The target was a putative quinol monooxygenase from Alphaproteobacteria. Its site combined a helical face, neighbouring strands and a loop, and the binder was an antibody Fv.

Target sequence: MFAVTVTFQVDPSQITPFKAAMRINAQSTLTQEEGCRQFDVCTTPERPSEVFLYEIYDNEAAFKSHMTTSHFEAFGQATKGMVISKDVKLFSEVQR

Starting binder: VH: EVQLQESGTELVKPGASVKISCKASGYNSLFDEAHWVKQRPEQGLEWIGYIYPALGKIKYNEKFKVKATLTADQSSSTAYMQLNSLTSEDSAVYFCKRDSDFRVNYDYWGQGTTLTVSS VL: DIELTQSPSSLSASLGGKVTITCKASQDIDGELGWYQHKPGKGPRLLIHYASILQPGIPSRFRGSGSGRDYSFSISNLEGGDIATYYCLQDYSDYTFGGGTKLEIK

Structure prediction before any mutation:
């Protein structure tokens, strides 16, 4: 298994449309990518403009494939200018 | 500490080829785009092209697609640019630049490689 | 290819002053324009991305604005450390740099 975490800091004035775009991206990833095992979108009221992703793929190759999908590209286009910062971490070892 | 270490200054003759390198260290560079930029005195900065090894993508500025060949070695985190059929017009400072899908404004630059083509 | 026309090509200003640099694209680039500082012997340094968003650690006296084809960049309260050449870059389609603006401070 191959895990990916993403932390977005989003422009507060654009958090609602960002979350809407993210919901579509998460749903498309889970339904269209056989290699995606889990895609969680996490938020908390204490940090209303922060969005955290926890993603699990079969392997690194499945994550590379995710990055070539049309819904990944569409999410990037739809959210341009909304994101203040983004931090991605990759984990090659996952124990459950 | 993040570093992009470029190859050193090169002095070469017209008609030769040169291969310059850009090694990334101090971070996970697996999903970097490696871009190359030319700077000549009085002419500013020109984009040459990029290579994205993890996704198997390469793109050239049309002006440079015969002049330059981009390659990479992911195991050593090193990107390469070969410049062919050198002329005095190729005398410049060449920068490598790393971009990433993983950070907004992810932007690392090497110090530059000075290439001098003279007879 | 998208062209960027950067003006002026050179500037001279006083310490504590303000300068403004403009960059005009040959087509709409939807705010996908960055501003770079370049000093001799160093790689370029990104100051502003997506027309107006400051990079972490960059002072607010650096400012960018614009949309469509027309973009501007300003430096207020000029310091000696601001002596550099400044470039705009579009990344809407491939990369194109503006011609650069050399800033001198007297």
């Amino acid at each position: 298994m191959f895990a990916v975490t993403v932390t977005f800091q989003v422009d507060p004035s654009q958090i609602t449309p960002f979350k809407a775009a993210m919901r579509i991206n998460a749903q498309s990833t889970l339904t269209q990518e056989e290699g995606c095992r889990q895609f969680d979108v996490c938020t908390t009221p204490e940090r209303p403009s922060e969005v955290f992703l926890y993603e699990i793929y079969d392997n690194e190759a499945a994550f590379k494939s995710h990055m070539t999908t049309s819904h990944f590209e569409a999410f990037g286009q739809a959210t341009k200018g909304m994101v203040i910062s983004k931090d991605v971490k990759l984990f090659s070892e996952v124990q459950r | 500490e993040v570093q992009l270490q470029e190859s050193g200054t090169e002095l070469v003759k017209p008609g030769a080829s040169v291969k310059i390198s850009c090694k990334a260290s101090g971070y996970n560079s697996l999903f970097d785009e490696a871009h190359w930029v030319k700077q000549r005195p009085e002419q500013g900065l020109e984009w040459i092209g990029y290579i994205y090894p993890a996704l198997g993508k390469i793109k050239y500025n049309e002006k440079f697609k015969v002049k330059a060949t981009l390659t990479a070695d992911q195991s050593s985190s090193t990107a390469y640019m070969q410049l062919n059929s050198l002329t005095s017009e190729d005398s410049a400072v060449y920068f490598c630049k790393r971009d990433s899908d993983f950070r907004v404004n992810y932007d690392y630059w090497g110090q530059g490689t000075t290439l001098t083509v003279s007879s | 290819d998208i062209e960027l026309t950067q003006s002026p090509s050179s500037l001279s200003a006083s310490l504590g002053g303000k300068v403004t640099i403009t960059c005009k694209a040959s087509q709409d680039i939807d705010g996908e324009l960055g501003w770079y500082q370049h000093k001799p012997g160093k790689g370029p340094r990104l100051l502003i991305h997506y027309a107006s968003i400051l990079q972490p650690g960059i002072p607010s006296r650096f400012r960018g604005s614009g949309s469509g084809r027309d973009y501007s960049f300003s430096i207020s309260n000029l310091e000696g450390g601001d002596i550099a050449t400044y470039y705009c870059l579009q990344d809407y389609s491939d990369y194109t740099f503006g011609g650069g603006t050399k800033l001198e401070i007297k």

All structures and outcomes came from computation rather than measurement. The prefixes H: and L: mark the binder's heavy and light chains, each numbered sequentially, and unprefixed residues belong to the target. Each round was compared with the parent sequence, the best design up to that point.

At the start, H:Phe31, H:Leu55 and H:Phe102 together covered a largely nonpolar patch formed by Phe63, Lys64, Met67, Val88 and Leu90. L:Glu32 and L:Tyr50 met the loop around Lys80.

Round 1 introduced H:Y52N+H:F102L, and predicted binding was severely impaired. H:Tyr52 had only grazed Met67, whereas H:Phe102 in CDR-H3 had rested against Phe63, Met67, Val88 and Leu90. The variant could not be placed reliably on the target. Leucine may have covered this patch less well than a ring, although the substitutions were not tested separately.

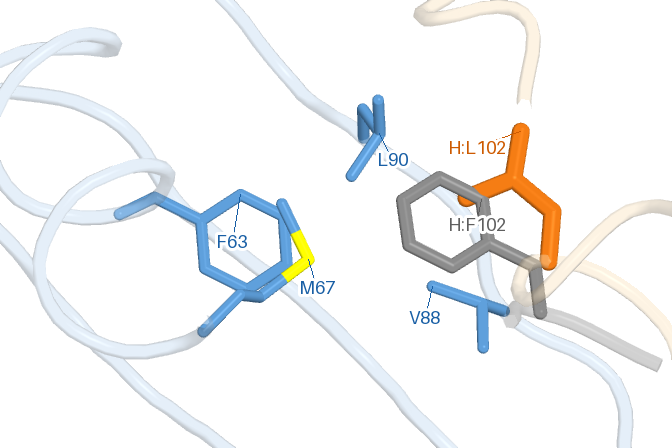
H:F102L is shown with Phe63, Met67, Val88 and Leu90, the old side chain in gray, the new one in orange and target residues in blue. Throughout, dashed lines are the polar contacts of just the one model drawn; a bond that most other predictions lack is treated as absent in the text.

Round 2 put H:D101F in the binder, giving a poorer predicted binder than the parent sequence. A backbone hydrogen bond to Lys86 gave way to packing against Phe63, Met67 and Val88. However, H:Phe102 lost Phe63, H:Leu55 lost Lys64, and H:Arg103 lost its salt bridge to Asp87. The new ring apparently did not repay these losses.

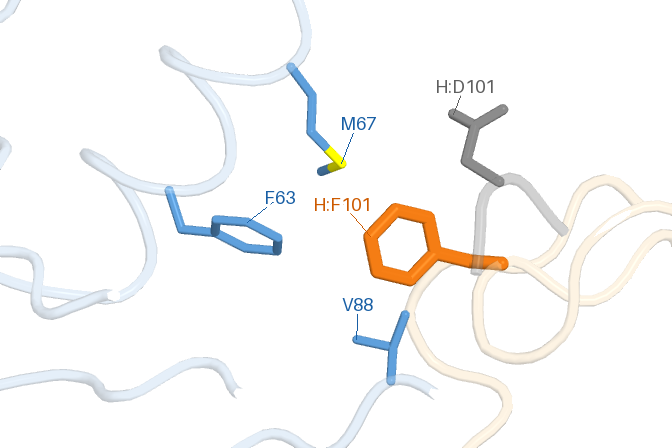
H:D101F is shown with Phe63, Met67 and Val88.

The H:L30E variant of round 3 was expected to bind more strongly than the parent sequence, and it was carried forward. In CDR-H1, a leucine that brushed Glu60 became a carboxylate close to that like charge. H:Leu55 gained contact with Thr68, while the H:Arg103 salt bridge to Asp87 disappeared. These contacts did not readily explain the improvement.

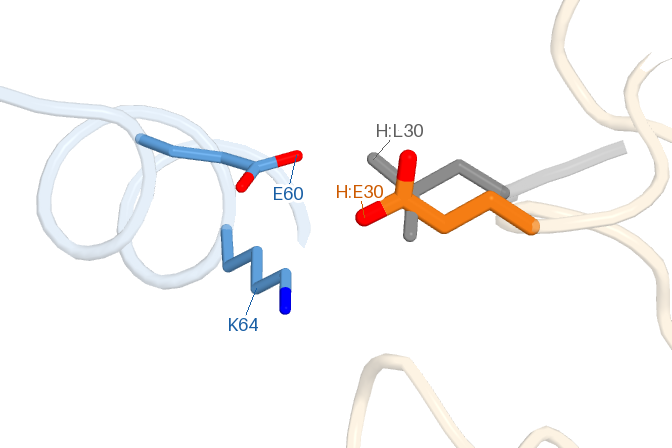
H:L30E is shown with Glu60 and Lys64.

After H:E30N+H:D101Q in round 4, the binder was predicted to hold the target more loosely than the parent sequence did. H:Asn30 removed the like-charge pairing but found no stable partner, and H:Gln101 kept the backbone hydrogen bond to Lys86. H:Leu55 lost its packing against Met67, a possible source of the decline.

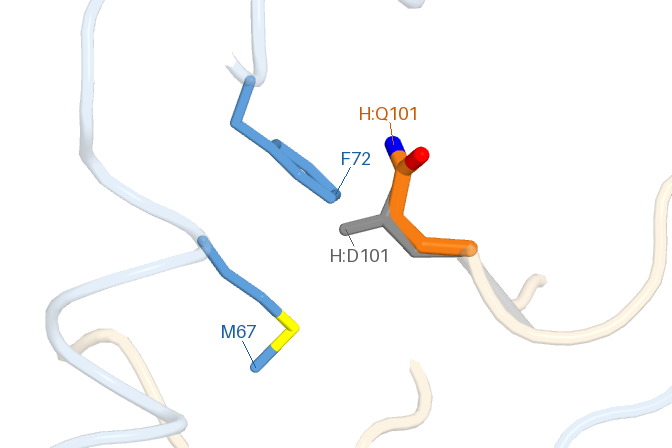
H:D101Q is shown with Met67 and Phe72.

Against the parent sequence, the H:F31D variant of round 5 lost heavily on predicted affinity. H:Phe31 had lain against Phe63, Lys64, Met67 and Leu90, and with aspartate no dependable complex emerged. A short, charged side chain probably could neither cover that surface nor shed its water cheaply.

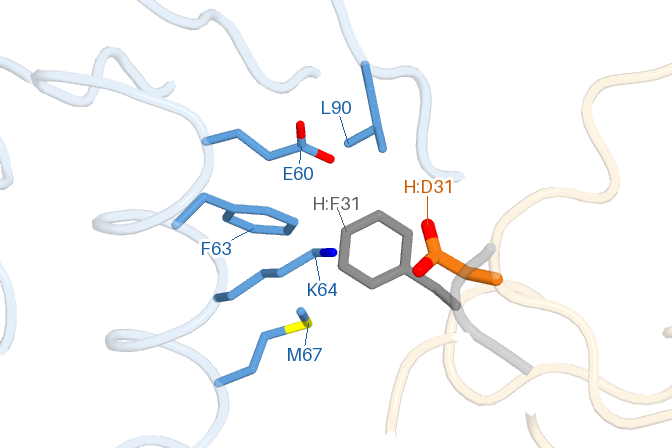
H:F31D is shown with Glu60, Phe63, Lys64, Met67 and Leu90.

Round 6 assessed H:E30D+H:K57D+L:Y50R, and the modelled binder greatly underperformed the parent sequence. Neither aspartate made a lasting contact, though H:Lys57 had scarcely reached Glu73 anyway. In CDR-L2, L:Arg50 kept the tyrosine's packing against Lys80 and Gly81 but brought positive charge beside the lysine. Repulsion may have contributed, as may the separation of H:Leu55 from Thr68 and H:Phe102 from Leu90.

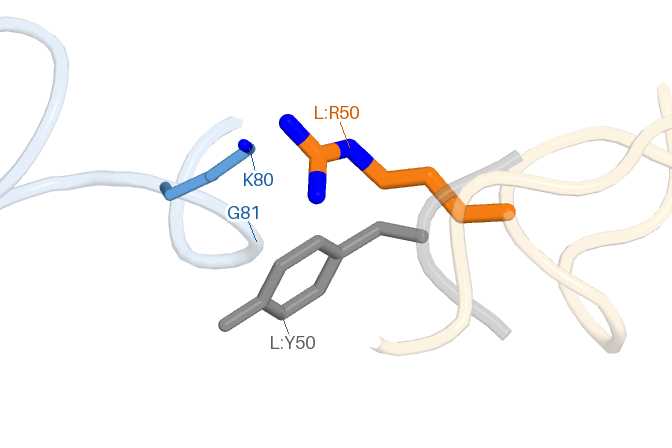
L:Y50R is shown with Lys80 and Gly81.

With H:D101Y+H:R103Y in round 7, computed binding was impaired. H:Tyr101 retained the backbone hydrogen bond to Lys86 and added packing against Phe63, Met67, Phe72, Lys86 and Val88. H:Tyr103, like the arginine before it, only skimmed the target. As in round 2, H:Phe102 lost Phe63, suggesting that the adjacent rings competed for one surface.

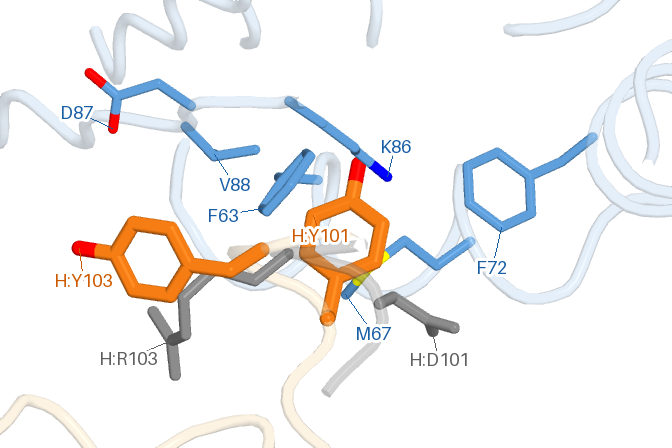
H:D101Y+H:R103Y is shown with Phe63, Met67, Phe72, Lys86, Asp87 and Val88.

Round 8 put H:D101F+L:Y50E in the binder, giving a much poorer predicted binder than the parent sequence. H:Phe101 again took Phe63 from H:Phe102. L:Glu50 kept Gly81 but, despite its complementary charge, lost Lys80. H:Leu55 also left Thr68, and H:Val104 left Val83. A new salt bridge from H:Glu30 to Lys64 and a backbone hydrogen bond between H:Phe102 and Val88 were evidently too little compensation.

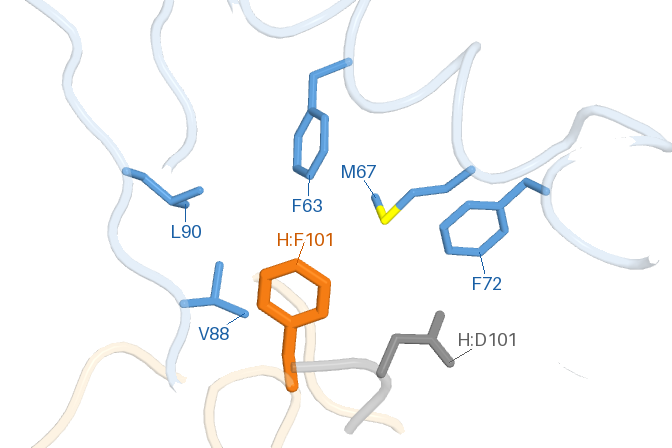
H:D101F is shown with Phe63, Met67, Phe72, Val88 and Leu90.

The H:L55G+L:Y50R variant of round 9 was expected to bind far more weakly than the parent sequence, and its position on the target was uncertain. Glycine removed the CDR-H2 side chain that had covered Lys64, Met67 and Thr68, while arginine replaced the tyrosine beside Lys80. Lost packing, charge repulsion or both could have been responsible.

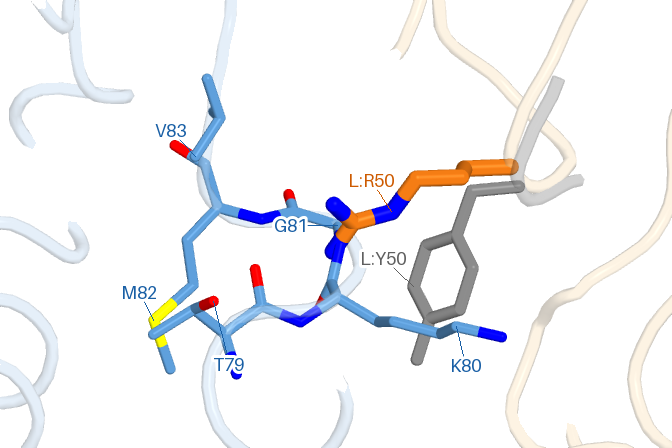
L:Y50R is shown with target residues Thr79 to Val83, the variant overlaid on the parent's pose.

After H:F102R in round 10, the binder was predicted to hold on far more loosely than the parent sequence did. The phenylalanine had contacted Phe63, Val88 and Leu90, and arginine yielded no trustworthy arrangement. This single substitution suggested that the position needed nonpolar character as well as bulk.

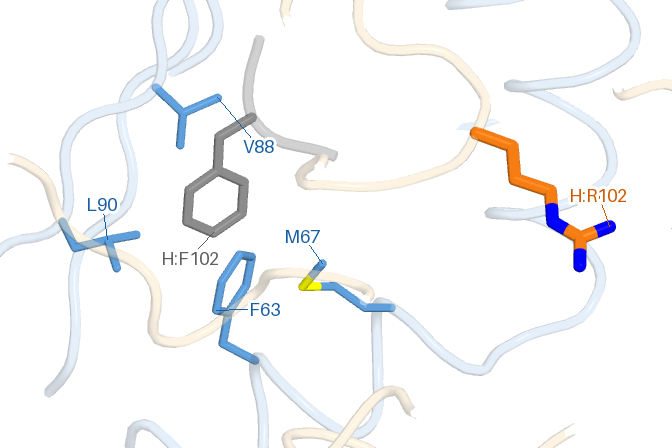
H:F102R is shown with Phe63, Met67, Val88 and Leu90, the variant overlaid on the parent's pose.

Against the parent sequence, H:E30T+H:L55F lost on predicted affinity in round 11. H:Thr30 hardly reached Glu60, and H:Phe55 covered the same residues as leucine had. Backbone hydrogen bonds appeared from H:Ala54 to Lys64 and from H:Phe102 to Val88, and H:Arg103 regained its salt bridge to Asp87. These gains left the decline unexplained.

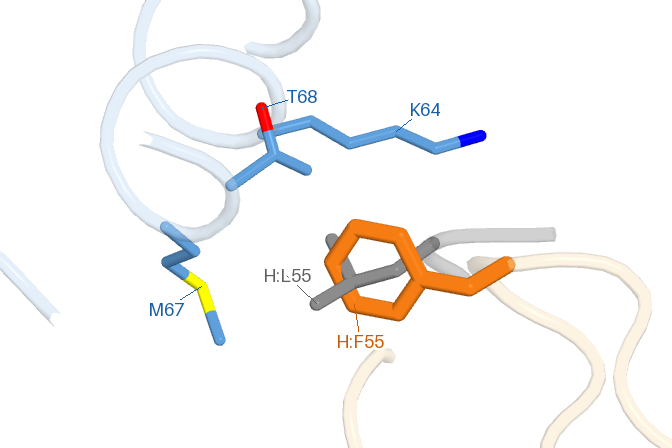
H:L55F is shown with Lys64, Met67 and Thr68.

Round 12 assessed H:F31Y+L:Y50I, and the modelled binder outperformed the parent sequence and replaced it. H:Tyr31 preserved the ring's packing and added a hydrogen bond to Glu60. L:Ile50 met Ile84 instead of Lys80 and Gly81. L:Ile53 also reached Ile84, and L:His49 hydrogen-bonded to that residue's backbone. L:Glu32 exchanged its Lys80 salt bridge for a hydrogen bond to the Gly81 backbone. Either substitution, or both, could have supplied the benefit.

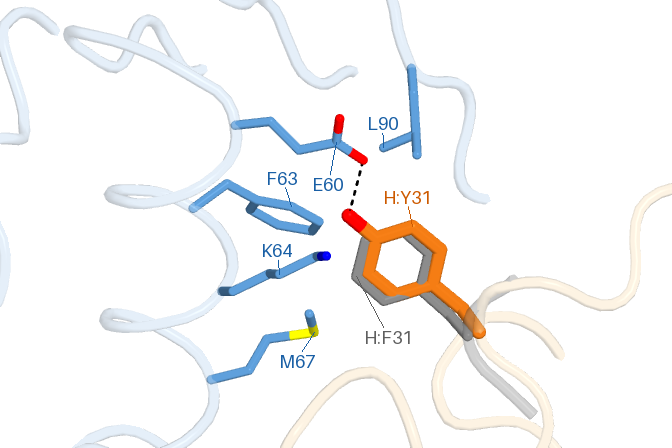
H:F31Y is shown with Glu60, Phe63, Lys64, Met67 and Leu90.

With H:A34M+H:D101F+H:V104G in round 13, predicted binding improved, and all three substitutions were kept. H:Met34, like the alanine, had no persistent target contact. H:Phe101 gave up the Lys86 hydrogen bond to cover Phe63, Met67 and Val88, again displacing H:Phe102 from Phe63. H:Gly104 traded valine's packing against Val83 and Ser85 for a backbone-to-backbone hydrogen bond with Lys86, and H:Asn105 settled against Ser85. Glycine may have let CDR-H3 accommodate the extra ring, but no variant isolated its effect.

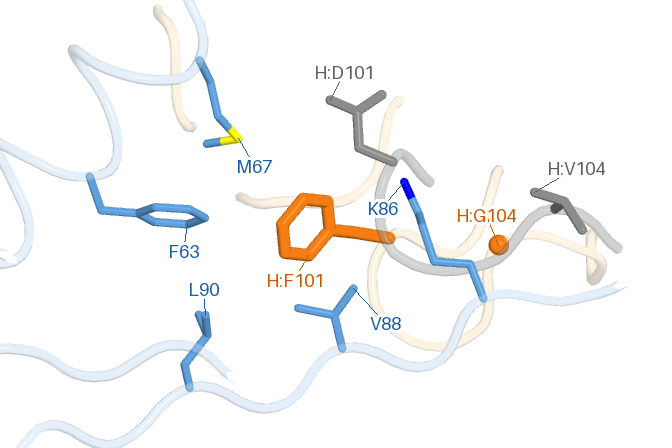
H:D101F+H:V104G is shown with Phe63, Met67, Lys86, Val88 and Leu90, the earlier binder overlaid on the new pose.

Round 14 made the reversion L:I50Y, giving a poorer predicted binder than the parent sequence. Tyrosine met Lys80 rather than Ile84, and the L:Glu32 salt bridge to Lys80 returned. The light chain's hydrogen bonds to the Gly81 and Ile84 backbones vanished, as did the contact of H:Asn105 with Ser85. The smaller isoleucine probably allowed a better fit along the strand.

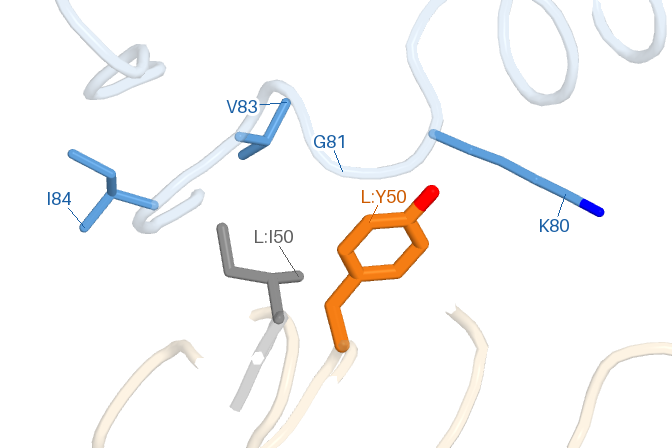
L:I50Y is shown with Lys80, Gly81, Val83 and Ile84.

The H:Y31G+L:D30E+L:I53L variant of round 15 was expected to bind far more weakly than the parent sequence, and no convincing complex was found. L:Asp30 had been peripheral, and L:Ile53 had leaned on Ile84. Removing the H:Tyr31 ring and its bond to Glu60 seemed the likeliest cause in light of round 5, though the other substitutions could have contributed.

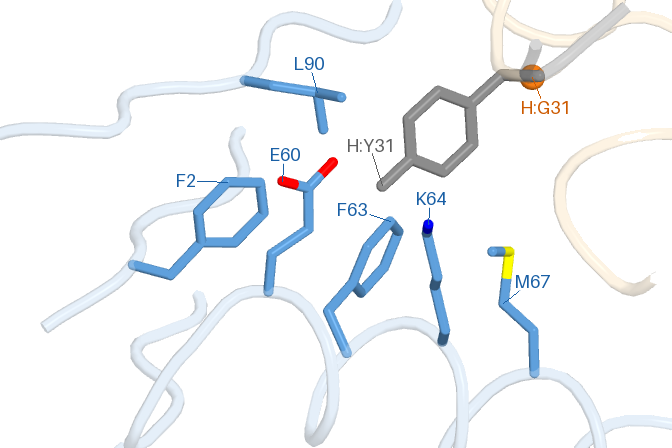
H:Y31G is shown with Phe2, Glu60, Phe63, Lys64, Met67 and Leu90, the variant overlaid on the parent's pose.

After H:R103S in round 16, the binder was predicted to hold on about as tightly as the parent sequence, which was retained. Arginine had only brushed Lys86 and Asp87, and serine brushed Lys86, so this side chain seemed to contribute little.

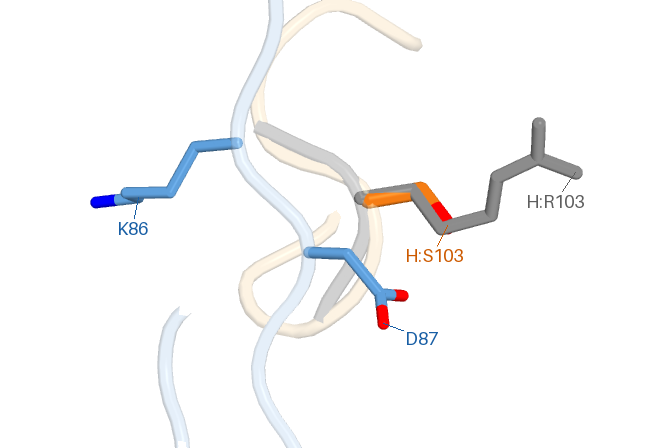
H:R103S is shown with Lys86 and Asp87.

The best design was that of round 13, carrying H:L30E+H:F31Y+H:A34M+H:D101F+H:V104G+L:Y50I. Its modelled interface was confident, and it was predicted to bind far better than the start.

Final binder: VH: EVQLQESGTELVKPGASVKISCKASGYNSEYDEMHWVKQRPEQGLEWIGYIYPALGKIKYNEKFKVKATLTADQSSSTAYMQLNSLTSEDSAVYFCKRDSFFRGNYDYWGQGTTLTVSS VL: DIELTQSPSSLSASLGGKVTITCKASQDIDGELGWYQHKPGKGPRLLIHIASILQPGIPSRFRGSGSGRDYSFSISNLEGGDIATYYCLQDYSDYTFGGGTKLEIK

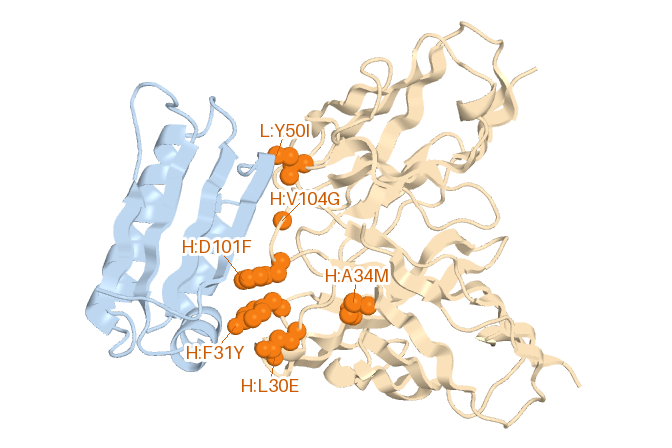
The final complex is shown with the target in pale blue, the binder in pale orange and side chains that differ from the start as orange spheres.

Overall, the predictions favored aromatic residues, H:Tyr31 and H:Phe102, on the patch around Phe63, Met67, Val88 and Leu90, with nonpolar H:Leu55 alongside. H:Phe101 was favored only in a design that also carried H:Met34 and H:Gly104, whose backbone paired with Lys86. At the rim, the preferred residue was H:Glu30, which formed a salt bridge with Lys64 in the final model. In the light chain, aliphatic L:Ile50 against Ile84, supported by L:Ile53 and hydrogen bonds to the target backbone, was preferred to tyrosine and the Lys80 salt bridge. The predictions argued against putting charge in place of H:Tyr31 or H:Phe102. Less certainly, because the substitutions came in combinations, they also disfavored charge in place of L:Ile50 and glycine in place of H:Tyr31 or H:Leu55.